# A minibinder for a sigma-70 factor, replacement by replacement

Let's begin with an arginine. It sits on a helix near the end of the target chain, flanked by leucines, so a binder arriving here meets a positive charge and a greasy surface side by side. The target is a sigma-70 family RNA polymerase sigma factor from Bacillota.

Here is the target: MVVDINAVRQARLGDKDSFAKVYQQIAEDLYRVALYSLGNSHDAQDVVSETFIEAYKGIRKLRDENSFKPWIMRILSIRCKRKIGQYINGRNQLDIDDFLDLSEEGDGVEAQSTQKIALLHALETLNAQERQIVALAVVQGYTVRETAQILGAPQGTVSSKLHRTLKKLRAQLES

And here is our starting minibinder, 63 residues long: MTPLEKVRARLEAYFDVMDLVDGSDLSDEELIERARALYDLGMIKVPLDEAARMIREVRAARR

Structure prediction before any mutation:
Amino acid sequence: MVVDINAVRQARLGDKDSFAKVYQQIAEDLYRVALYSLGNSHDAQDVVSETFIEAYKGIRKLRDENSFKPWIMRILSIRCKRKIGQYINGRNQLDIDDFLDLSEEGDGVEAQSTQKIALLHALETLNAQERQIVALAVVQGYTVRETAQILGAPQGTVSSKLHRTLKKLRAQLES
Amino acid sequence: MTPLEKVRARLEAYFDVMDLVDGSDLSDEELIERARALYDLGMIKVPLDEAARMIREVRAARR
Repeated sequence: MVVDINAVRQARLGDKDSFAKVYQQIAEDLYRVALYSLGNSHDAQDVVSETFIEAYKGIRKLRDENSFKPWIMRILSIRCKRKIGQYINGRNQLDIDDFLDLSEEGDGVEAQSTQKIALLHALETLNAQERQIVALAVVQGYTVRETAQILGAPQGTVSSKLHRTLKKLRAQLES
Repeated sequence: MTPLEKVRARLEAYFDVMDLVDGSDLSDEELIERARALYDLGMIKVPLDEAARMIREVRAARR
């Protein structure tokens, strides 16, 4: 996730145009994390919107602009967990079409569509918490320490779940 | 590279690191050095800037 640190600093000072710039820079990354967590575009868009409303109200309390990324991801994680808690039995199937609609540039459509579908079917074997760990650690590249802070979970729990999730995904993708 | 292709590539990098770490008695530093040498030779896909982090994470999870 790439963000203009100067724009974050100006947004902390109350500049609305700078906050809009930050939103434009990061909204897709937040949406991807929400989409992996929630499994569908409608709920992911709602959670991202709610996250930005909360971030707008709270950005003045941010201690420094360099903490912005884990800070807004923490807000998103909490919103995702609340939405997941509203699902029947805490489960939600992935909407494959929503994942295939992610912004794409320079794709080789047919062969890569088969690989994308295989990846998405593998992700369907994960529960929401496992998908959140993948979204943060694999998709966004956060460390285990950062992922644990964002999720509000112990590092050892995140580490062991990441390892087991990677083994599960490998079995699905290499079978 | 599309977003899903990036995810697939990162998963495959983790799979390479899991193979590198599996059954090894090497220290983290020795594994990082080996990964860099194999990367320079084109023999593994681990991103050079992430190799150290991935090795430490995979080693810690196995212990």

Every structure we discuss is predicted, and every binding outcome is computed from those structures rather than measured.

Our arginine is the target's Arg170. The binder lays its first helix across the site, with Phe15 and Asp19 beside that arginine and Arg10 against target Val138, while its third helix reaches target Val144 and His163. We compare each mutant with the best design so far, which we call the template.

## F15D

Here's what F15D does to this binder: it lowers predicted affinity. The binder's Phe15 rests against Leu169, Arg170 and Leu173 of the target. Aspartate could in principle pair with the arginine, but the mutant cannot be placed reliably, probably because a small, charged group is a poor partner for the leucines.

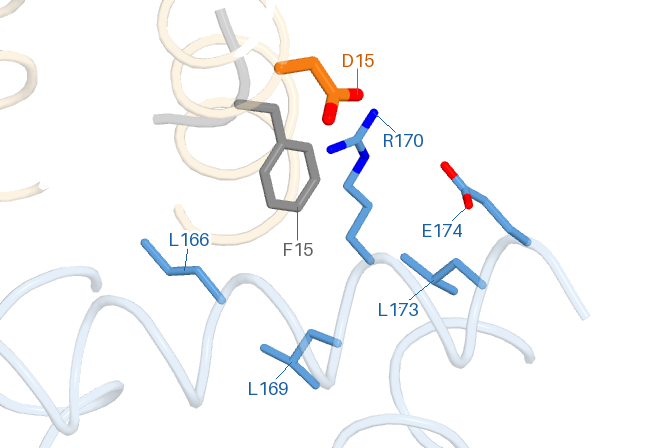
F15D, with the old side chain gray, the new one orange, and target residues including Leu169, Arg170 and Leu173 blue. Each close-up shows one of several predicted models, with close polar atoms joined by dashes; the discussion ignores those that don't recur across predictions.

## D16A

The predicted binding verdict on D16A: greatly improved. Neither residue at this first-helix position makes lasting contact with the target. Elsewhere, binder Arg10 gains a hydrogen bond to the backbone of target Val139 and a contact with Gly141, while binder Leu4, Val7 and Arg8 lose contacts with target leucines. Alanine favors helices more than aspartate does, so the benefit may be indirect. This mutant becomes the template.

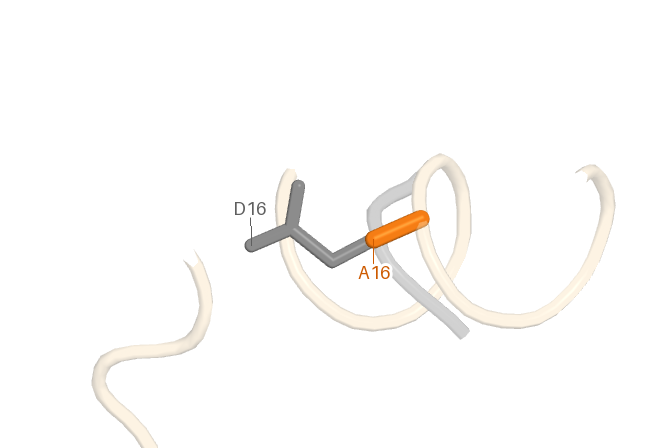
D16A, with no target residue near enough to be drawn.

## R10N

Carrying R10N, the binder is predicted to bind far less well than the template. Binder Arg10 hydrogen-bonds to the target backbone at Val138 and Val139, and lies against Val138 and Gly141. Asparagine keeps only the bond to Val138. It seems too short to span this spot, where a target helix gives way to a loop.

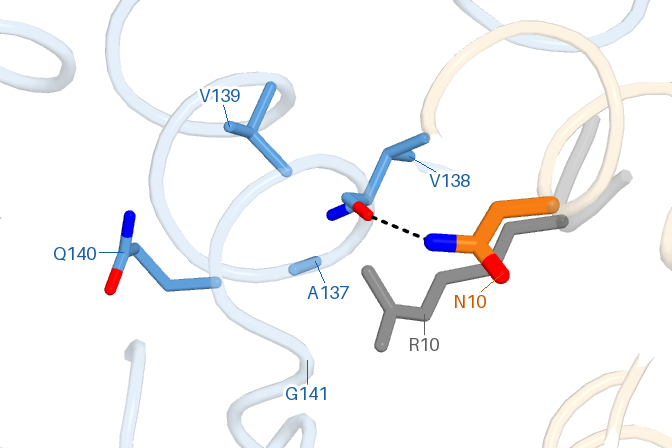
R10N beside target Val138, Val139 and Gly141.

## L4E and M18Q

Given L4E and M18Q, the binder is expected to bind about as before. Binder Glu4 gives up leucine's contact with target Leu119 but forms salt bridges with Arg32 and Lys116. Binder Gln18 loses methionine's contacts with target Leu166 and Lys167 and hydrogen-bonds to His163. Polar gains may balance lost packing, or one replacement may offset the other. Neither is kept.

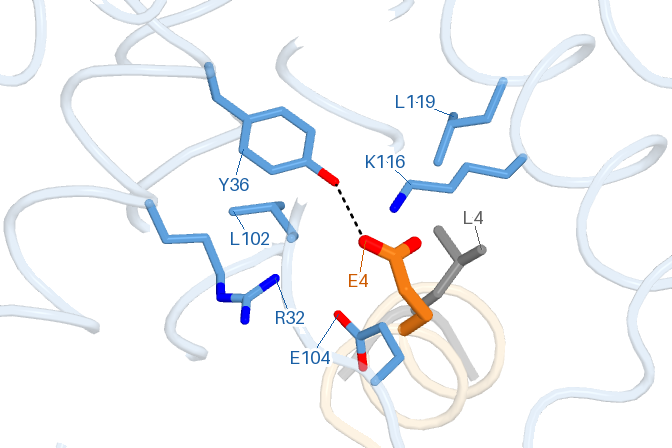
L4E among target Arg32, Lys116 and Leu119.

## E57M

Here's what E57M does: it reduces computed affinity. Glu57, on the binder's third helix, hydrogen-bonds to the backbone of target Val144. Methionine still touches that valine and adds target Ser159 and Leu162, but the hydrogen bond is gone. Apparently the broader contact does not repay that loss.

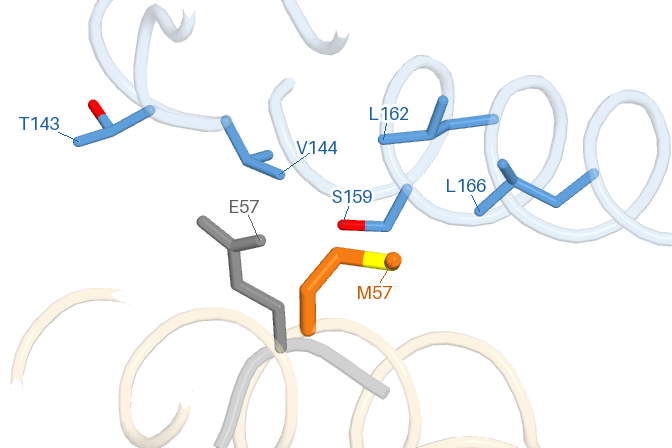
E57M near target Val144, Ser159 and Leu162.

## F15Q

For F15Q, the verdict on modelled binding is much worse. In the template, the binder's Phe15 ring lies against target Leu166, Leu169, Arg170 and Leu173. With glutamine, no dependable bound arrangement emerges. Glutamine is neutral, so aspartate's charge was probably not the whole problem earlier: both replacements remove a broad hydrophobic face.

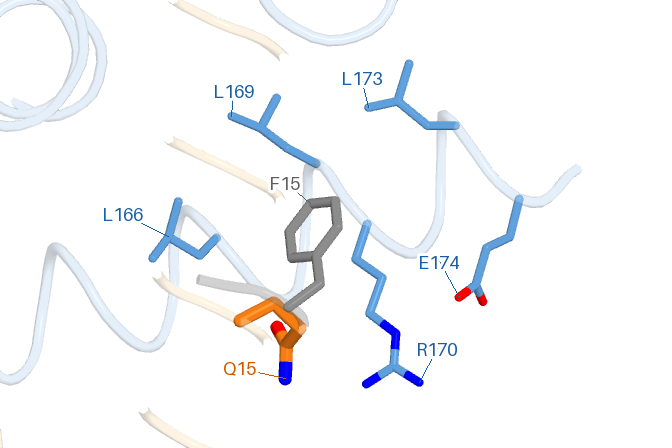
F15Q facing target Leu166, Leu169, Arg170 and Leu173.

## F15Y and M43E

With F15Y and M43E, the binder improves on the template in predicted binding. Binder Tyr15 keeps a ring against target Leu166 and Arg170 and hydrogen-bonds to the backbone of both, while losing touch with Leu169 and Leu173. Position 43, in a binder loop, has no consistent target contact before or after. Tyrosine is the tempting explanation, but this mutant alone cannot assign the credit. Both replacements enter the template.

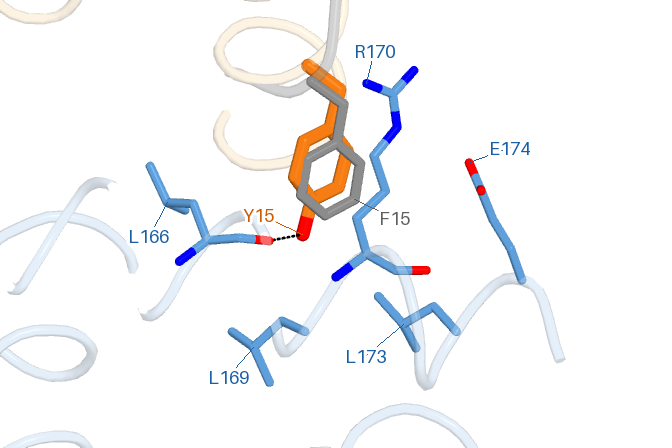
F15Y with target Leu166, Leu169, Arg170 and Leu173.

## Y15L

If we give the binder Y15L, it is expected to bind far worse. Binder Leu15 still touches target Leu166 and Arg170, and its own backbone hydrogen-bonds to that arginine. But tyrosine's bonds to the target backbone disappear, and binder Leu11 loses target Val138. Hydrophobicity alone appears insufficient here, and we keep tyrosine.

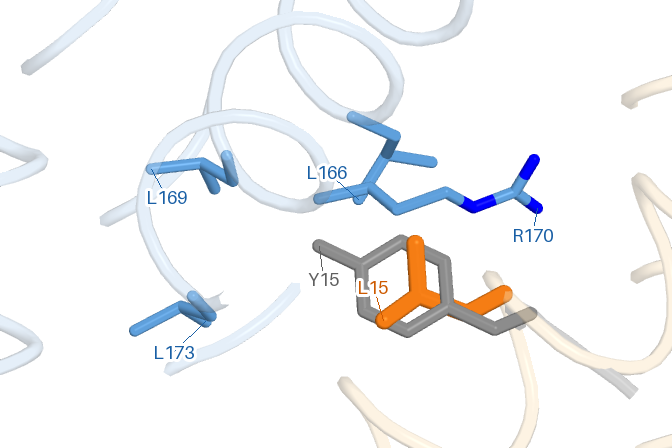
Y15L next to target Leu166 and Arg170.

## E5D and D19N

Here's the effect of E5D with D19N: predicted affinity falls. Binder position 5 only grazes target Gln112 with either acid. At binder position 19, the salt bridge to target Arg170 becomes a hydrogen bond from a neutral amide. Losing the charge pair is a plausible cause, though we cannot separate the replacements.

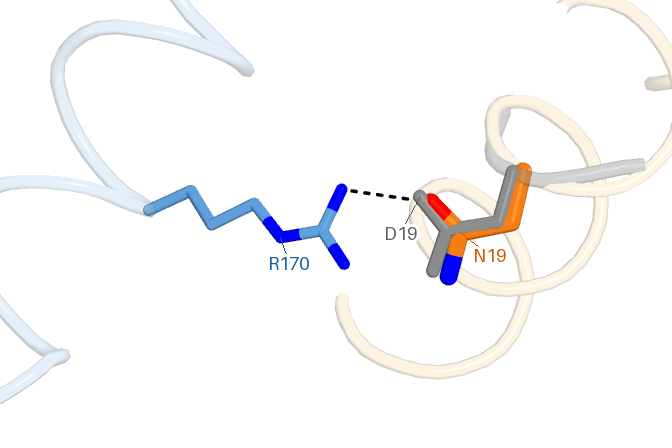
D19N opposite target Arg170.

## P3W and D19E

The computed binding verdict on P3W with D19E: sharply worsened. Binder Trp3 keeps proline's contact with target Arg32 and adds Val139, while binder Glu19 preserves the salt bridge to target Arg170. The contacts therefore do not explain the drop, and the template stays as it is.

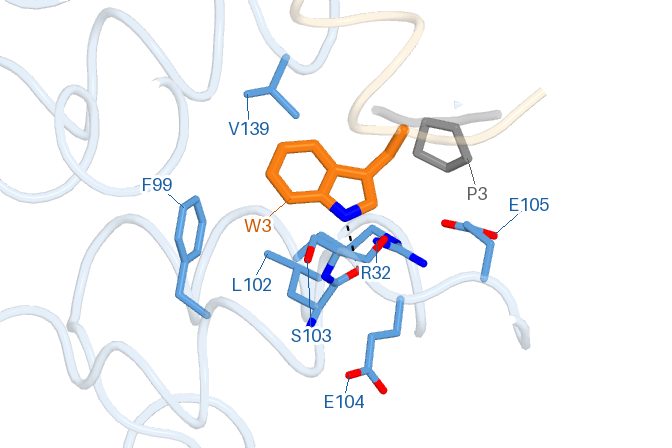
P3W amid target Arg32, Leu102 and Val139.

## Y15F

Carrying Y15F, the binder falls behind the template in predicted binding. Binder Phe15 touches target Leu166, Arg170 and Leu173, but has no hydroxyl to bond with the target backbone. Notice that binder Glu43 is still present, so this comparison isolates the hydroxyl and supports a contribution from tyrosine to the earlier gain.

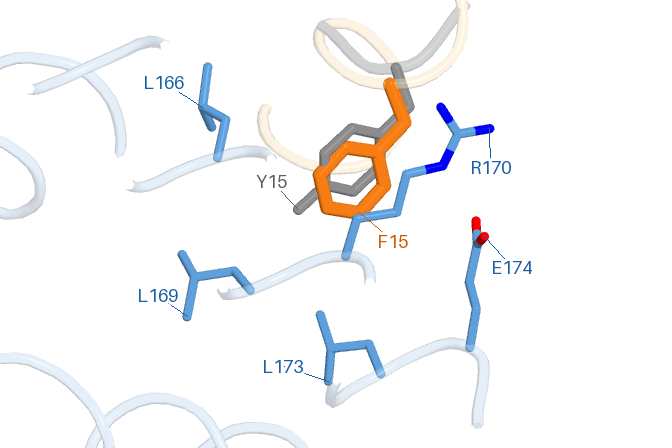
Y15F against target Leu166, Arg170 and Leu173.

## V7M and R53F

Give the binder V7M and R53F, and we expect much weaker binding. Binder Met7 reaches beyond target Val139 to Tyr36, Leu119 and Leu123, while Phe53, on the third helix, keeps arginine's contact with target Thr143. Meanwhile binder Arg10 loses target Gly141, and binder Met18 loses target His163. Extra bulk at position 7 may shift the first helix, although removing the charge at 53 could also matter.

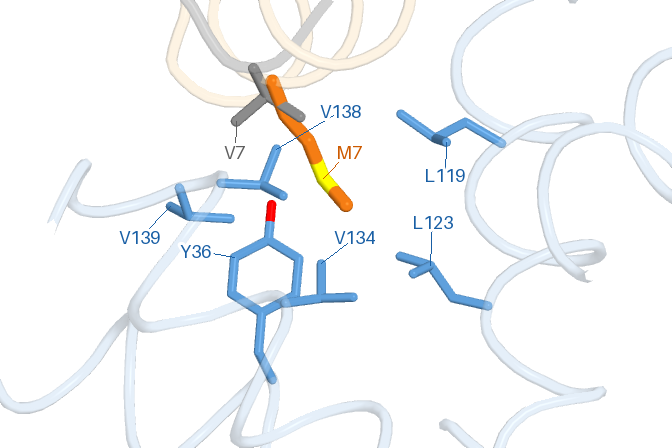
V7M among target Tyr36, Leu119, Leu123 and Val139.

## Y15L and M18L

Here's what Y15L and M18L do together: they cut predicted affinity steeply. Binder Leu15 again lacks tyrosine's hydrogen bonds, and binder Leu11 again parts from target Val138. Binder Leu18 retains target His163 and Lys167 but misses Leu166. Since Y15L alone already brings a large drop, we learn little about M18L.

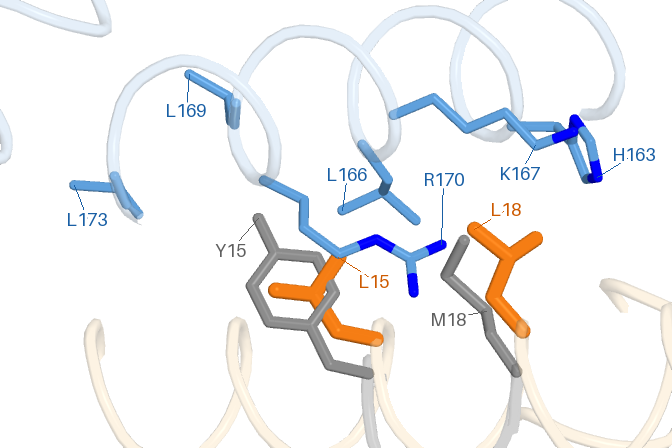
Y15L and M18L alongside target His163, Leu166, Lys167 and Arg170.

## Y14V

Our verdict on Y14V: predicted binding is far worse. The binder's Tyr14 leans on target Leu166, and with valine the binder's placement becomes uncertain. Valine is short, branched close to the backbone and not especially at home in a helix, so it may cost both reach and helical stability.

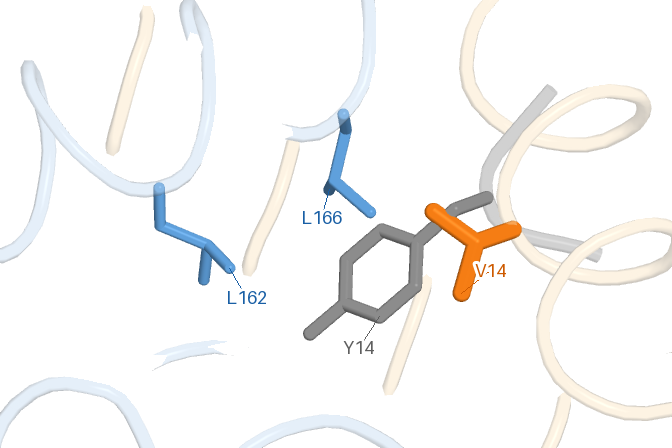
Y14V near target Leu162 and Leu166.

## V7L and R53E

With V7L and R53E, modelled binding is severely impaired relative to the template. Binder Leu7 spreads onto target Tyr36, Leu119, Leu123 and Val138, while binder Glu53 only brushes target Thr143. Binder Arg10 loses its bond to target Val139 and its contact with Gly141, and binder Met18 leaves target His163. Again a larger residue at 7 accompanies losses farther along the helix, but again position 53 changes too.

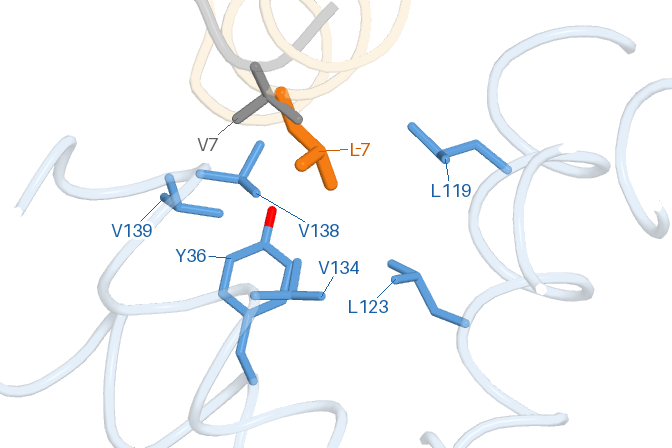
V7L with target Tyr36, Leu119, Leu123, Val138 and Val139.

## R10G and Y14R

If the binder takes R10G and Y14R, it is predicted to bind much more weakly. Binder Gly10 has no side chain to bond with the target backbone and scarcely meets target Val138. Binder Arg14 keeps target Leu166 and bonds to the backbone of Ala137, but binder Met18 loses target His163 and Lys167. An arginine one turn along apparently cannot stand in for the original, and glycine may also loosen the helix.

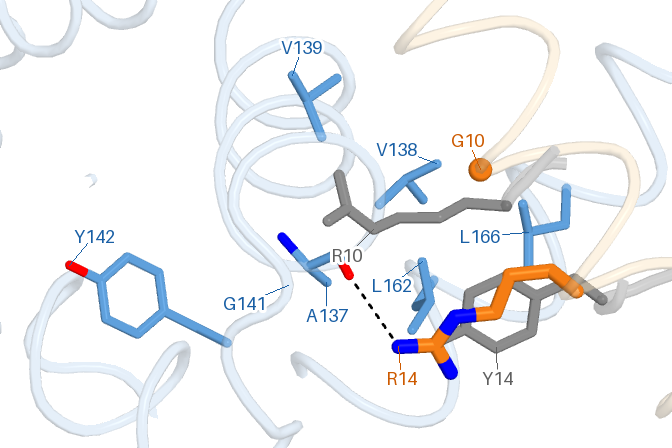
R10G and Y14R beside target Ala137, Val138, Val139 and Leu166.

## D19A and E57L

Here's what D19A with E57L does: it greatly lowers computed affinity. The binder loses the carboxylate that pairs with target Arg170 and the one that bonds to the backbone of target Val144, and no trustworthy complex results. This fits the earlier mutants at these positions, though we cannot apportion the loss.

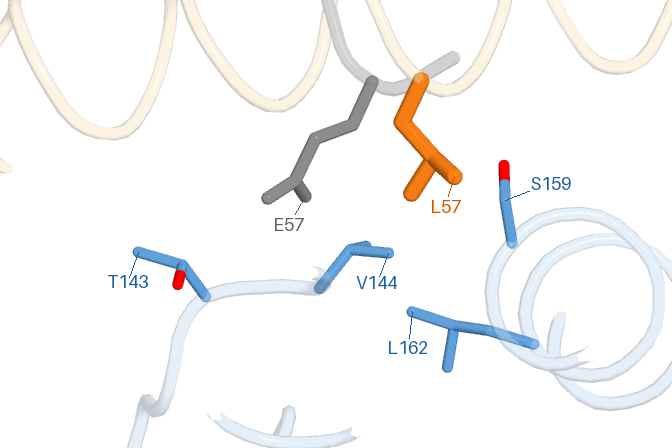
E57L near target Thr143, Val144, Ser159 and Leu162.

## L4E and Y15F

The predicted binding verdict on L4E with Y15F: roughly steady. Binder position 4 trades a backbone hydrogen bond to target Glu104 for a salt bridge with Arg32. Binder Phe15 loses tyrosine's hydrogen bonds and picks up target Leu169 and Leu173. Because Y15F alone is a setback, Glu4 seems to compensate. The template is unchanged.

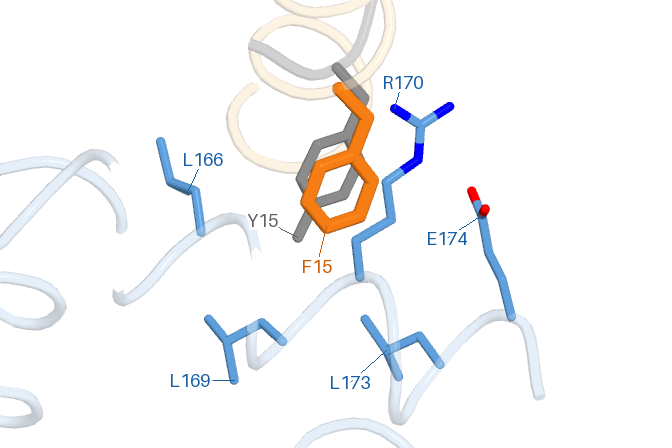
Y15F facing target Leu166, Leu169, Arg170 and Leu173.

## M18H

Carrying M18H, the binder is far below the template in predicted binding. Binder Met18 lies along target His163, Leu166 and Lys167, whereas the histidine mutant finds no convincing position on the target. Flexible glutamine is tolerated here, at least alongside L4E, so the trouble may be histidine's rigid ring more than its polarity.

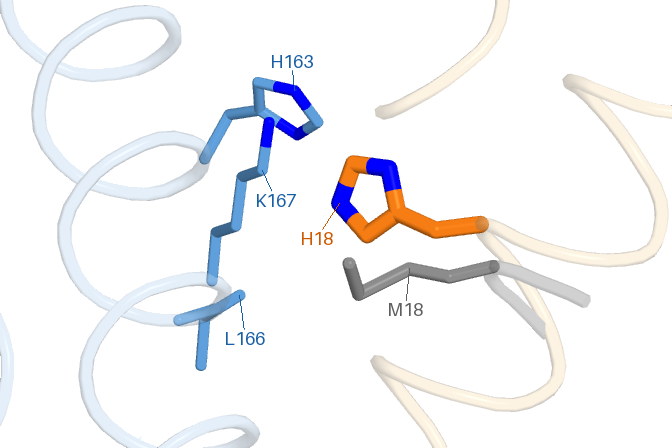
M18H beside target His163, Leu166 and Lys167.

## D16A, F15Y and M43E together

Our best design carries D16A, F15Y and M43E. It is predicted to bind far better than the starting design, and its interface is modelled with confidence.

Here is its sequence: MTPLEKVRARLEAYYAVMDLVDGSDLSDEELIERARALYDLGEIKVPLDEAARMIREVRAARR

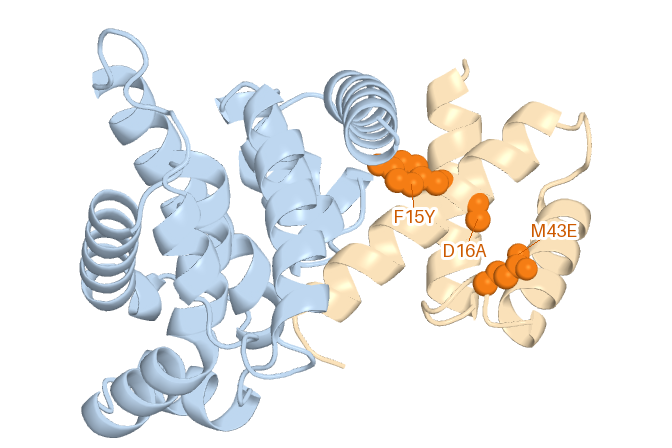
The whole final complex, with the target pale blue, the binder pale orange, and the side chains from D16A, F15Y and M43E as orange spheres.

So what does this target want? Around its Arg170, the predictions favor an aromatic ring at binder position 15, preferably tyrosine, which combines packing with hydrogen bonds to the target backbone. They also favor a long arginine at binder position 10, reaching the backbone of target Val138 and Val139, and glutamate at binder position 57, bonding to that of target Val144.

Against target Leu166, they favor the binder's large Tyr14 and flexible Met18. Away from the interface, alanine is preferred to aspartate at binder position 16, perhaps because it steadies the helix. Binder Asp19 looks worth keeping as the partner of target Arg170, although it is only ever changed alongside another residue. Binder position 4 appears to accept glutamate, and Glu43 has no demonstrated benefit of its own.

The predictions argue against removing the binder's ring at 14 or 15, shortening its Arg10, or putting histidine at 18. They also disfavor enlarging binder Val7 while replacing Arg53. On this target, they give us little reason to trade a hydrogen bond to its backbone for extra hydrophobic contact.